The target is an ASCH domain-containing protein from Deinococcus, possibly just one domain of it. The site is a largely helical surface where nonpolar side chains lie between acidic ones, next to a proline-rich loop.

Target sequence: MNSAGAPGAPVTVRRTLNRVHSGDGQLTVDLLSSGEVRFSVTGPDAPPLEGTFGTLEGLMEAVAAHPDVPPALAGALVWELDLLALRGDGPST

The starting minibinder, 87 residues long: MSEKEEKLLRKQARRLLMILRNVVRTGKYDLEDVAEEDAERHYERYGVSAEKTKNLLLEVVVDNSDLSLEEQTDLFVKKFIELYEAQ

Structure prediction before any mutation:
């Protein structure tokens, strides 16, 4: 494993953009070092799920359409990520 | 309701209806419980009763199950704005 400036460095999480919970389940959205965004679902009622996308819009569309993402987590994410976009743009008052 | 707020409302409604349609199709979750949580989380900020919003979501998804996603979204937005303006 290279110690400095090496090619082939693994993709890492640059920043966690959001994390939502419902019961024992959790959905996390990360900004990756590649510039892509990834969602991850964990919980007792489903196998681990994840997906990586080029944009937050594509990620949100995929989560909302996904039959295996618990609907409480998908709904919470729709609200949280839309609010994040609005805070950056300033919601109308 | 401003034009910007109405566009956001429609965008959010479309995505939440996608989720509810999946709940109906799979049968894995209680539809009324999911609609209630959605009404509380997403629509109480407009001052519209969560009970009325939940019932509207169910009307759109169950009683109008033959409509396309786009048509259901248009129906929800129209009726939600009517509820918003009636308060």
């Amino acid at each position: 494993m290279n110690s400095a400036g090496a090619p082939g460095a693994p993709v890492t999480v640059r920043r966690t953009l959001n994390r939502v919970h419902s019961g024992d389940g959790q959905l996390t959205v990360d900004l990756l070092s590649s510039g892509e965004v990834r969602f991850s679902v964990t919980g007792p009622d489903a196998p681990p799920l994840e997906g990586t996308f080029g944009t937050l819009e594509g990620l949100m569309e995929a989560v909302a359409a996904h039959p295996d993402v618990p609907p409480a987590l998908a709904g919470a994410l729709v609200w949280e990520l839309d609010l994040l976009a609005l805070r950056g743009d300033g919601p109308s008052t | 309701m401003s034009e910007k707020e109405e566009k956001l409302l429609r965008k959010q409604a479309r995505r939440l209806l996608m989720i509810l349609r999946n709940v109906v199709r799979t049968g894995k979750y209680d539809l009324e419980d999911v609609a209630e949580e959605d009404a509380e989380r997403h629509y109480e900020r407009y001052g519209v009763s969560a009970e009325k919003t939940k019932n509207l979501l169910l009307e759109v998804v169950v009683d109008n199950s033959d409509l396309s996603l786009e048509e259901q979204t248009d129906l929800f937005v129209k009726k939600f704005i009517e509820l918003y303006e009636a308060q």

The binder's first helix runs across target Glu61, Ala64, Ala65 and Val78, the following loop meets target Pro70 and Pro71, and the second helix reaches target Trp79. All structures and effects on binding here are computed, and none has been checked by experiment. Each design is made from the best one so far, the template, and compared with it.

The first design is Met18Ile/Arg41Leu. Binder Met18, on the first helix, lies against target Glu61, Ala64 and Ala65. Binder Arg41, on the second, touches target Ala76 and Trp79 and hydrogen-bonds to the Ala72 backbone. The pair scores below the template. The isoleucine keeps both alanines, while the leucine only grazes Trp79. Either substitution could be responsible on this evidence.

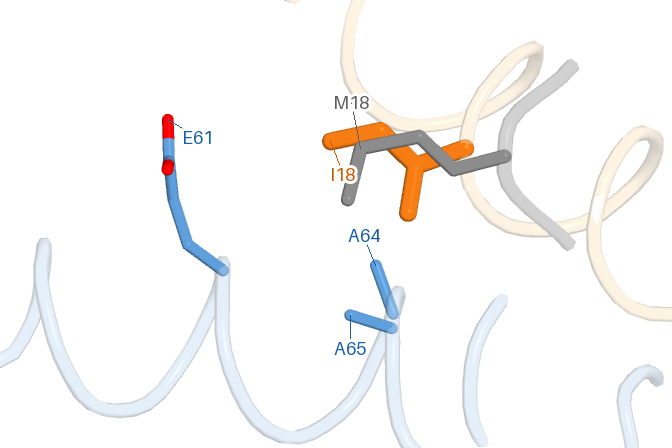
Met18Ile beside target Glu61, Ala64 and Ala65, with the old side chain gray, the new one orange and target residues blue. Only one of the repeated predictions is pictured each time, with dashes for its possible hydrogen bonds; some don't hold up in repeat predictions, and the text doesn't count them.

Ile19Tyr/Asn22Met alters the first helix, where Ile19 sits among target Ala64, Pro71 and Ala74, and binder Asn22 hydrogen-bonds to the backbone of target Ala65. By the model, this design is far less likely to bind. It cannot be placed reliably, so there are no new contacts to read. Tyrosine may be too large for the space, and a methionine side chain cannot replace the hydrogen bond.

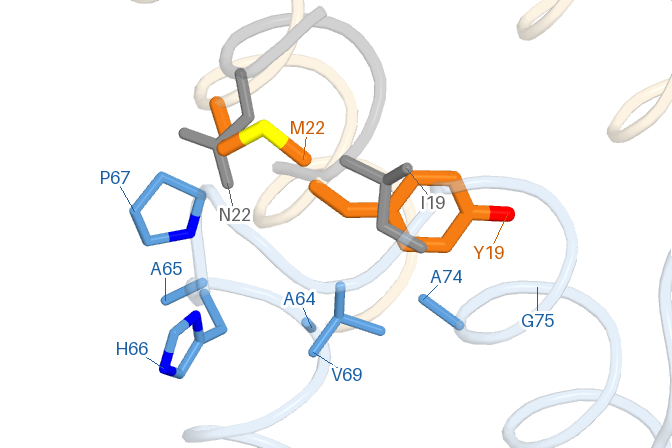
Ile19Tyr/Asn22Met with target Ala64, Ala65, His66 and Ala74.

In Arg15Phe/Tyr29Lys, the outgoing arginine forms salt bridges with target Glu57, Glu61 and Asp82 and touches Met60, Ala64 and Val78. The tyrosine, in the binder's loop, covers target Pro70 and Pro71. The design scores below the template. Phenylalanine rests on Met60, Glu61 and Val78 without the salt bridges, and of the prolines lysine reaches only Pro71. Poorer proline coverage may contribute, but the effects are not separated.

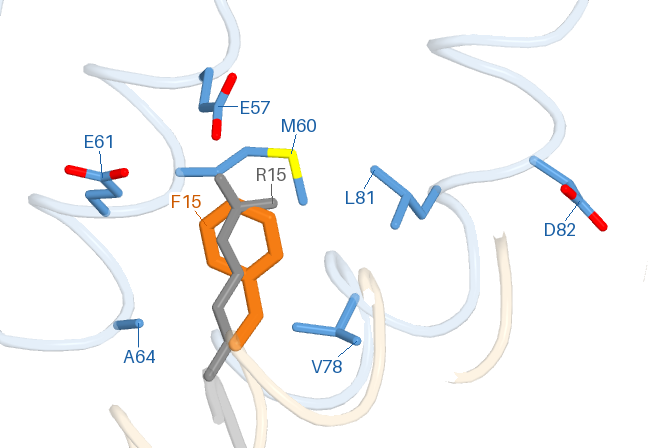
Arg15Phe among target Glu57, Met60, Glu61, Val78 and Asp82.

Met18Ile now comes alone, again replacing the methionine that lies on target Glu61, Ala64 and Ala65. It scores above the template and is carried forward. Isoleucine keeps the alanines, and binder Gln12 gains packing and a backbone hydrogen bond with target Trp79. A compact, branched side chain may seat the helix better. The comparison also points to Arg41Leu as the liability in the first design.

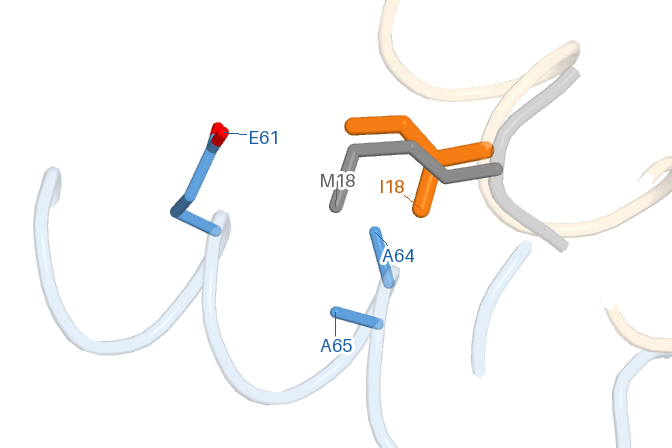
Met18Ile on its own, facing target Glu61, Ala64 and Ala65.

Ile18Val trims a carbon from the side chain resting on target Ala64 and Ala65. The result scores far below the template. Valine touches the same alanines, but binder Arg14 and Arg15 lose their salt bridges to target Glu61, and binder Gln12 loses its hydrogen bond. The local contacts do not explain the drop, which may reflect a shift in this particular template's polar network.

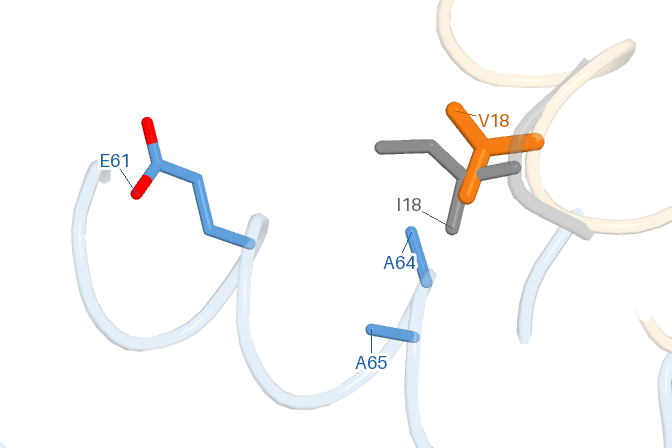
Ile18Val next to target Glu61, Ala64 and Ala65.

Tyr29Arg replaces the loop tyrosine that lies over target Pro70 and Pro71. The model makes this design much less likely to bind. Arginine keeps only Pro71, as lysine did, and a new hydrogen bond from binder Lys28 to the backbone of target Pro67 does not compensate. Aromatic rings stack well against proline, and a flexible, charged chain is probably a poor substitute.

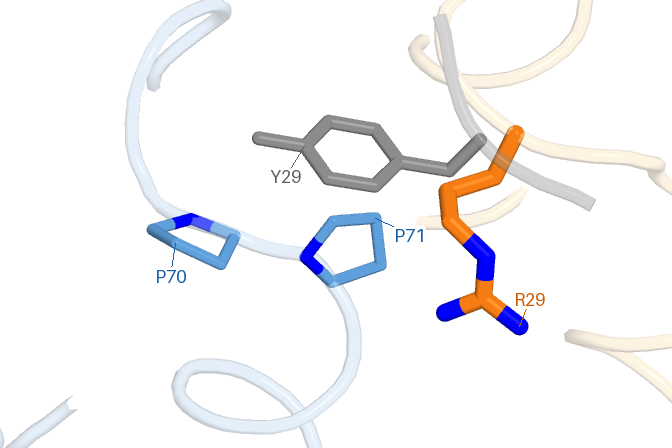
Tyr29Arg over target Pro70 and Pro71.

Near the start of the first helix, Lys4Gly removes a side chain that only brushes target Leu86. This scores far below the template. Glycine makes no lasting contact, and distant interactions disappear, including those of binder Arg15 with target Glu61 and binder Arg41 with target Trp79. With so little direct contact at stake, glycine's tendency to loosen a helix is a plausible cause.

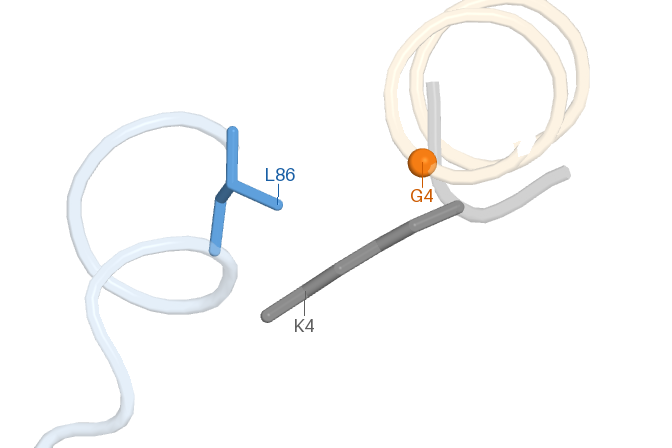
Lys4Gly near target Leu86.

Leu8Tyr/Gln12Ala changes successive turns of the same helix. The leucine touches target Asp82 and Leu86, while the glutamine touches target Trp79 and Asp82 and bonds to the Trp79 backbone. Binding is less likely, by the model. Tyrosine spreads over target Trp79, Asp82, Leu83 and Leu86 and takes over the hydrogen bond, and alanine retains only packing against Trp79. The broader contact may not offset losses such as the bridge from binder Arg15 to target Glu61.

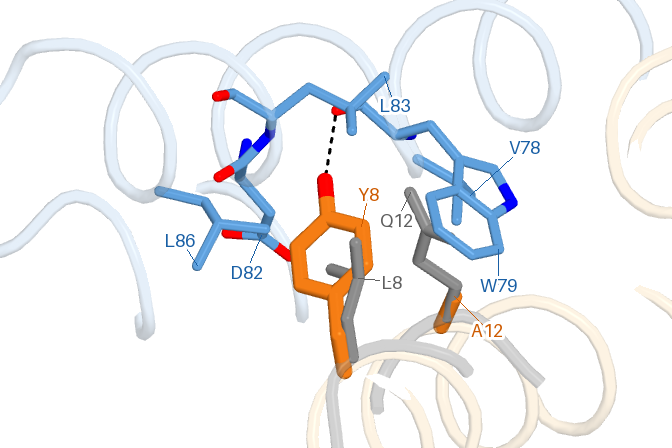
Leu8Tyr/Gln12Ala with target Trp79, Asp82, Leu83 and Leu86.

On the second helix, His42Leu replaces a ring that leans on target Trp79. The design scores below the template. Leucine still touches the tryptophan, but binder Gln12 loses its hydrogen bond and binder Arg15 its bridge to target Glu61. A flat ring may fit against the indole better than a branched aliphatic group does.

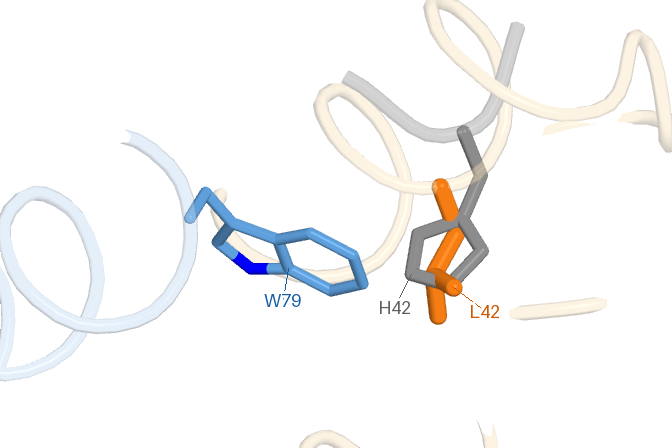
His42Leu against target Trp79.

Next is Arg15Tyr/Asn22Thr. The arginine pairs with target Glu57, Glu61 and Asp82 and touches Met60 and Val78, and the asparagine bonds to the backbone of target Ala65. This design scores above the template and replaces it. Tyrosine lies against target Met60, Glu61, Val78 and Leu81, while threonine bonds to the Ala64 backbone and rests on Ala65. Binder Thr26 and Lys28 also reach target Pro67. The added packing seems to outweigh the lost salt bridges, though the credit cannot be divided here.

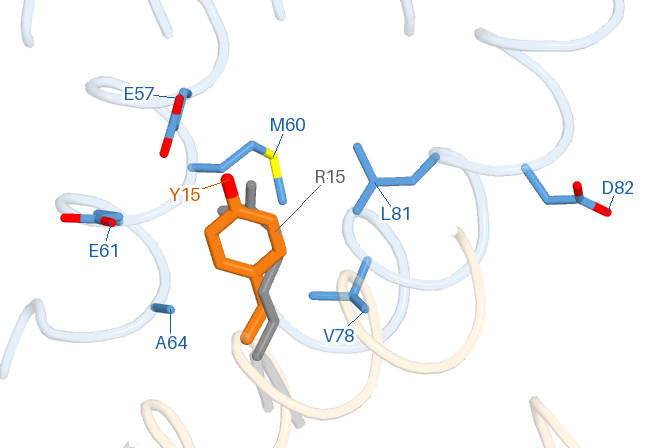
Arg15Tyr among target Glu57, Met60, Glu61, Val78, Leu81 and Asp82.

Leu8Ala/Thr22Asn shortens the leucine now touching target Asp82 and reverts the threonine that engages target Ala64 and Ala65. The model rates it less likely to bind. Alanine contacts target Leu86, and asparagine bonds to the backbone of target His66 instead. Losing threonine's close fit is a reasonable explanation, although the smaller residue at binder position 8 may share the cost.

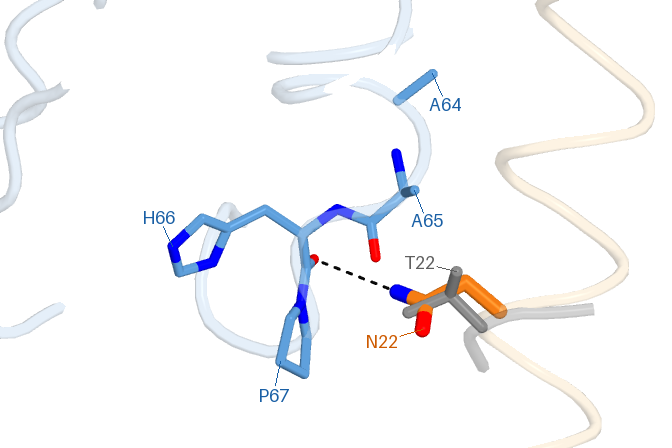
Thr22Asn alongside target Ala64, Ala65, His66 and Pro67.

Glu37Met/His42Phe falls on the second helix, where the glutamate touches target Ala72 and the histidine target Val78 and Trp79. By the model it is more likely to bind, and it becomes the template. Methionine stays on Ala72 and phenylalanine on Trp79, which binder Leu16 now reaches too. Both substitutions bring nonpolar side chains to nonpolar partners, which probably accounts for their joint gain.

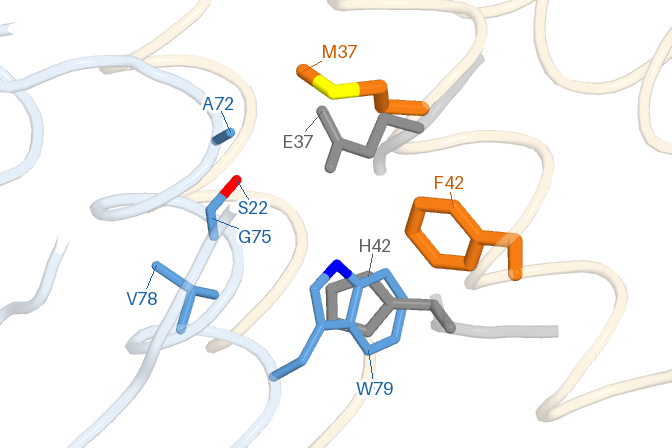
Glu37Met/His42Phe with target Ala72, Gly75, Val78 and Trp79.

Val34Ile/Arg41Ala enlarges the second-helix valine on target Pro71 and cuts back the arginine on target Trp79. It scores about level with the template, which stays. Each new residue keeps the same partner. Binder Arg45 loses a salt bridge to target Asp82, while binder Lys28 regains a bond to the target Pro67 backbone. The long side chain at position 41 appears dispensable here, unless the isoleucine masks its loss.

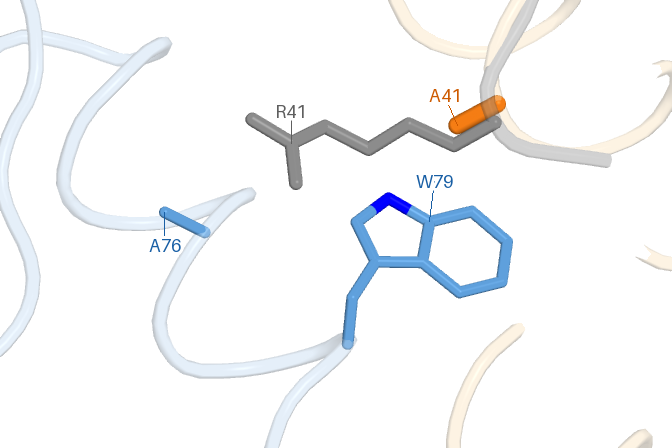
Arg41Ala near target Ala76 and Trp79.

In Leu16Phe/Arg45Val, the first-helix leucine touches target Val78 and Trp79. The second-helix arginine lies along Trp79, bonds to its backbone and pairs with target Asp82. The design scores below the template. Phenylalanine adds contact with target Gly75, but valine keeps only the packing on Trp79, and binder Gln12 loses its bond to the Val78 backbone. Lost polar interactions, crowding by the ring or both could be responsible.

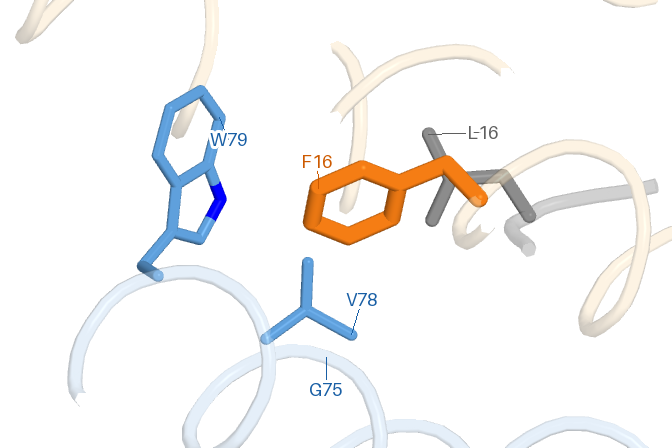
Leu16Phe facing target Gly75, Val78 and Trp79.

Thr22Asn/Phe42His restores the starting residues where threonine meets target Ala64 and Ala65 and phenylalanine meets target Trp79. Binding becomes less likely in the model. Histidine still contacts the tryptophan, but asparagine only skims target Ala65 and His66, and binder Arg25 and Thr26 let go of target Ala65 and Pro67. This again suggests, without isolating it, that threonine helps seat this end of the helix.

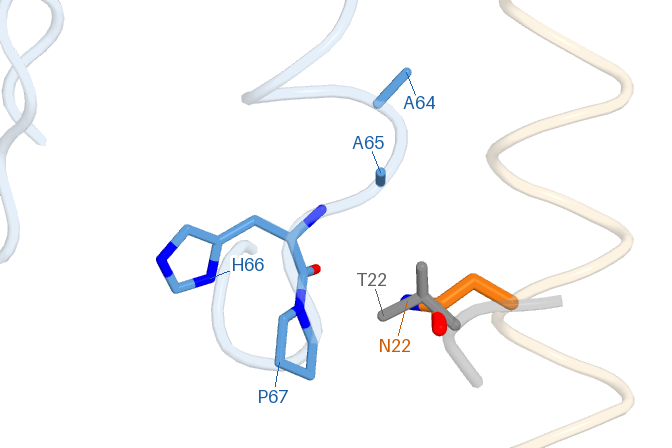
Thr22Asn near target Ala64, Ala65, His66 and Pro67.

Ile19Glu/Asp38Ser replaces the isoleucine nestled among target Ala64, Pro71 and Ala74, along with a second-helix aspartate that hardly reaches target Trp79. It scores below the template. Glutamate keeps only Pro71, serine has no stable partner, and binder Thr22 loses its hydrogen bond. A charge in this nonpolar hollow is the likelier problem.

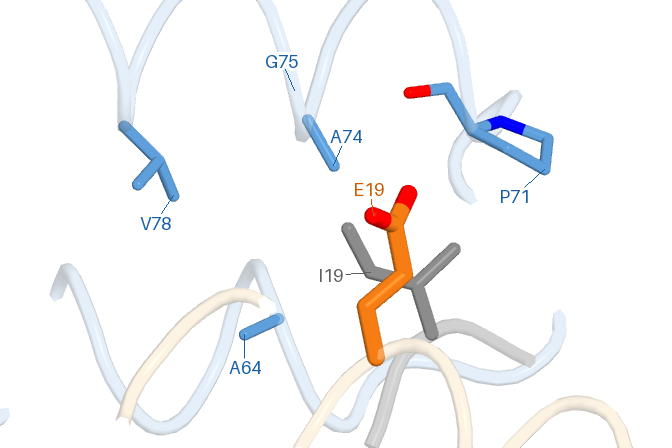
Ile19Glu among target Ala64, Pro71 and Ala74.

Leu8Lys/Gln12Lys adds positive charge where the leucine touches target Asp82 and the glutamine touches target Val78 and Trp79, bonding to the Val78 backbone. The model finds it about as likely to bind, so the template is kept. Binder Lys12 retains the packing and pairs with Asp82, which binder Lys8 barely reaches. Binder Arg45 loses its own bridge to that aspartate, so one ion pair may simply replace another.

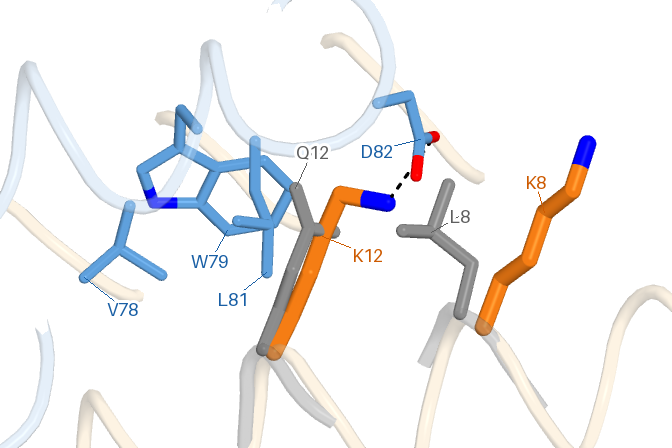
Leu8Lys/Gln12Lys with target Val78, Trp79, Leu81 and Asp82.

Ile18Val returns on the current template, where the isoleucine still rests on target Ala64 and Ala65. This time it scores about the same, and it is not adopted. Valine keeps both alanines and nothing is lost elsewhere. Its earlier large penalty evidently depends on context, perhaps because the substitutions adopted since then steady the helix.

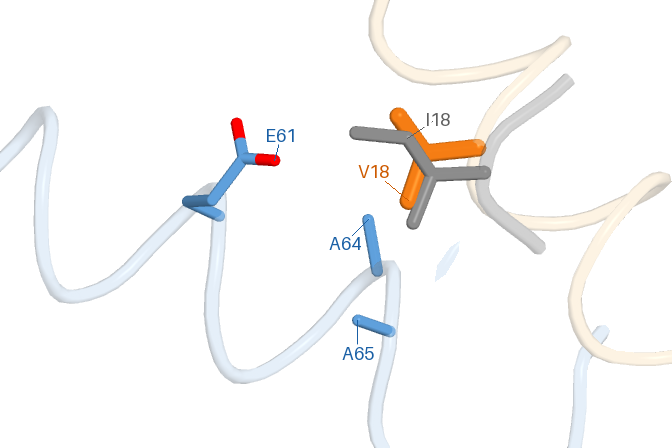
Ile18Val facing target Glu61, Ala64 and Ala65.

The best design overall carries Arg15Tyr/Met18Ile/Asn22Thr/Glu37Met/His42Phe. It scores far above the start, and its interface is predicted with confidence.

Its sequence: MSEKEEKLLRKQARYLLIILRTVVRTGKYDLEDVAEMDAERFYERYGVSAEKTKNLLLEVVVDNSDLSLEEQTDLFVKKFIELYEAQ

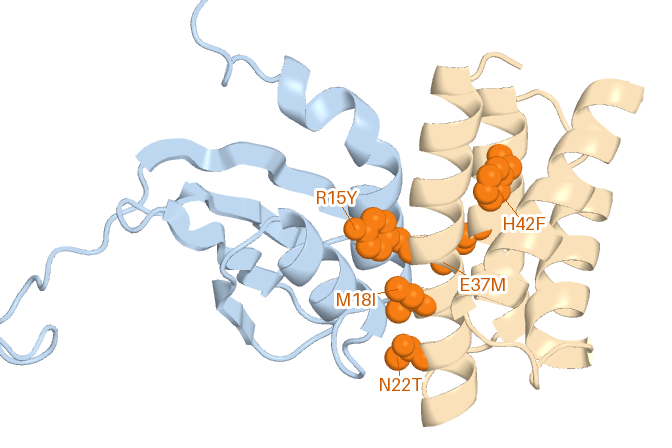
The whole final complex, with the target pale blue, the binder pale orange and side chains that differ from the start as orange spheres.

For this target, the predictions favor a closely packed, mostly nonpolar interface with polar contacts around it. On the binder's first helix, that means Tyr15 against target Met60, Val78 and Leu81, Ile18 on target Ala64 and Ala65, and Ile19 among target Ala64, Pro71 and Ala74, with a small hydrogen-bonding threonine at binder position 22. The binder's loop does best with aromatic Tyr29 over the prolines, and its second helix with Met37 on target Ala72 and Phe42 on target Trp79. Of the adopted substitutions, only Met18Ile is shown to help alone, since the others arrive in pairs. Around this core, binder Arg14, Lys28 and Arg45 pair with target Glu61, Asp68 and Asp82, respectively.

The predictions disfavor glycine at binder position 4, a long basic side chain at 29, and leucine at 41 or 42. Paired substitutions also argue, less directly, against a bulky or charged residue at 19 and a return to asparagine at 22. Extra positive charge at 8 and 12 brings no predicted gain, and valine at 18 is tolerated in one setting but costly in another, so isoleucine is the safer choice there.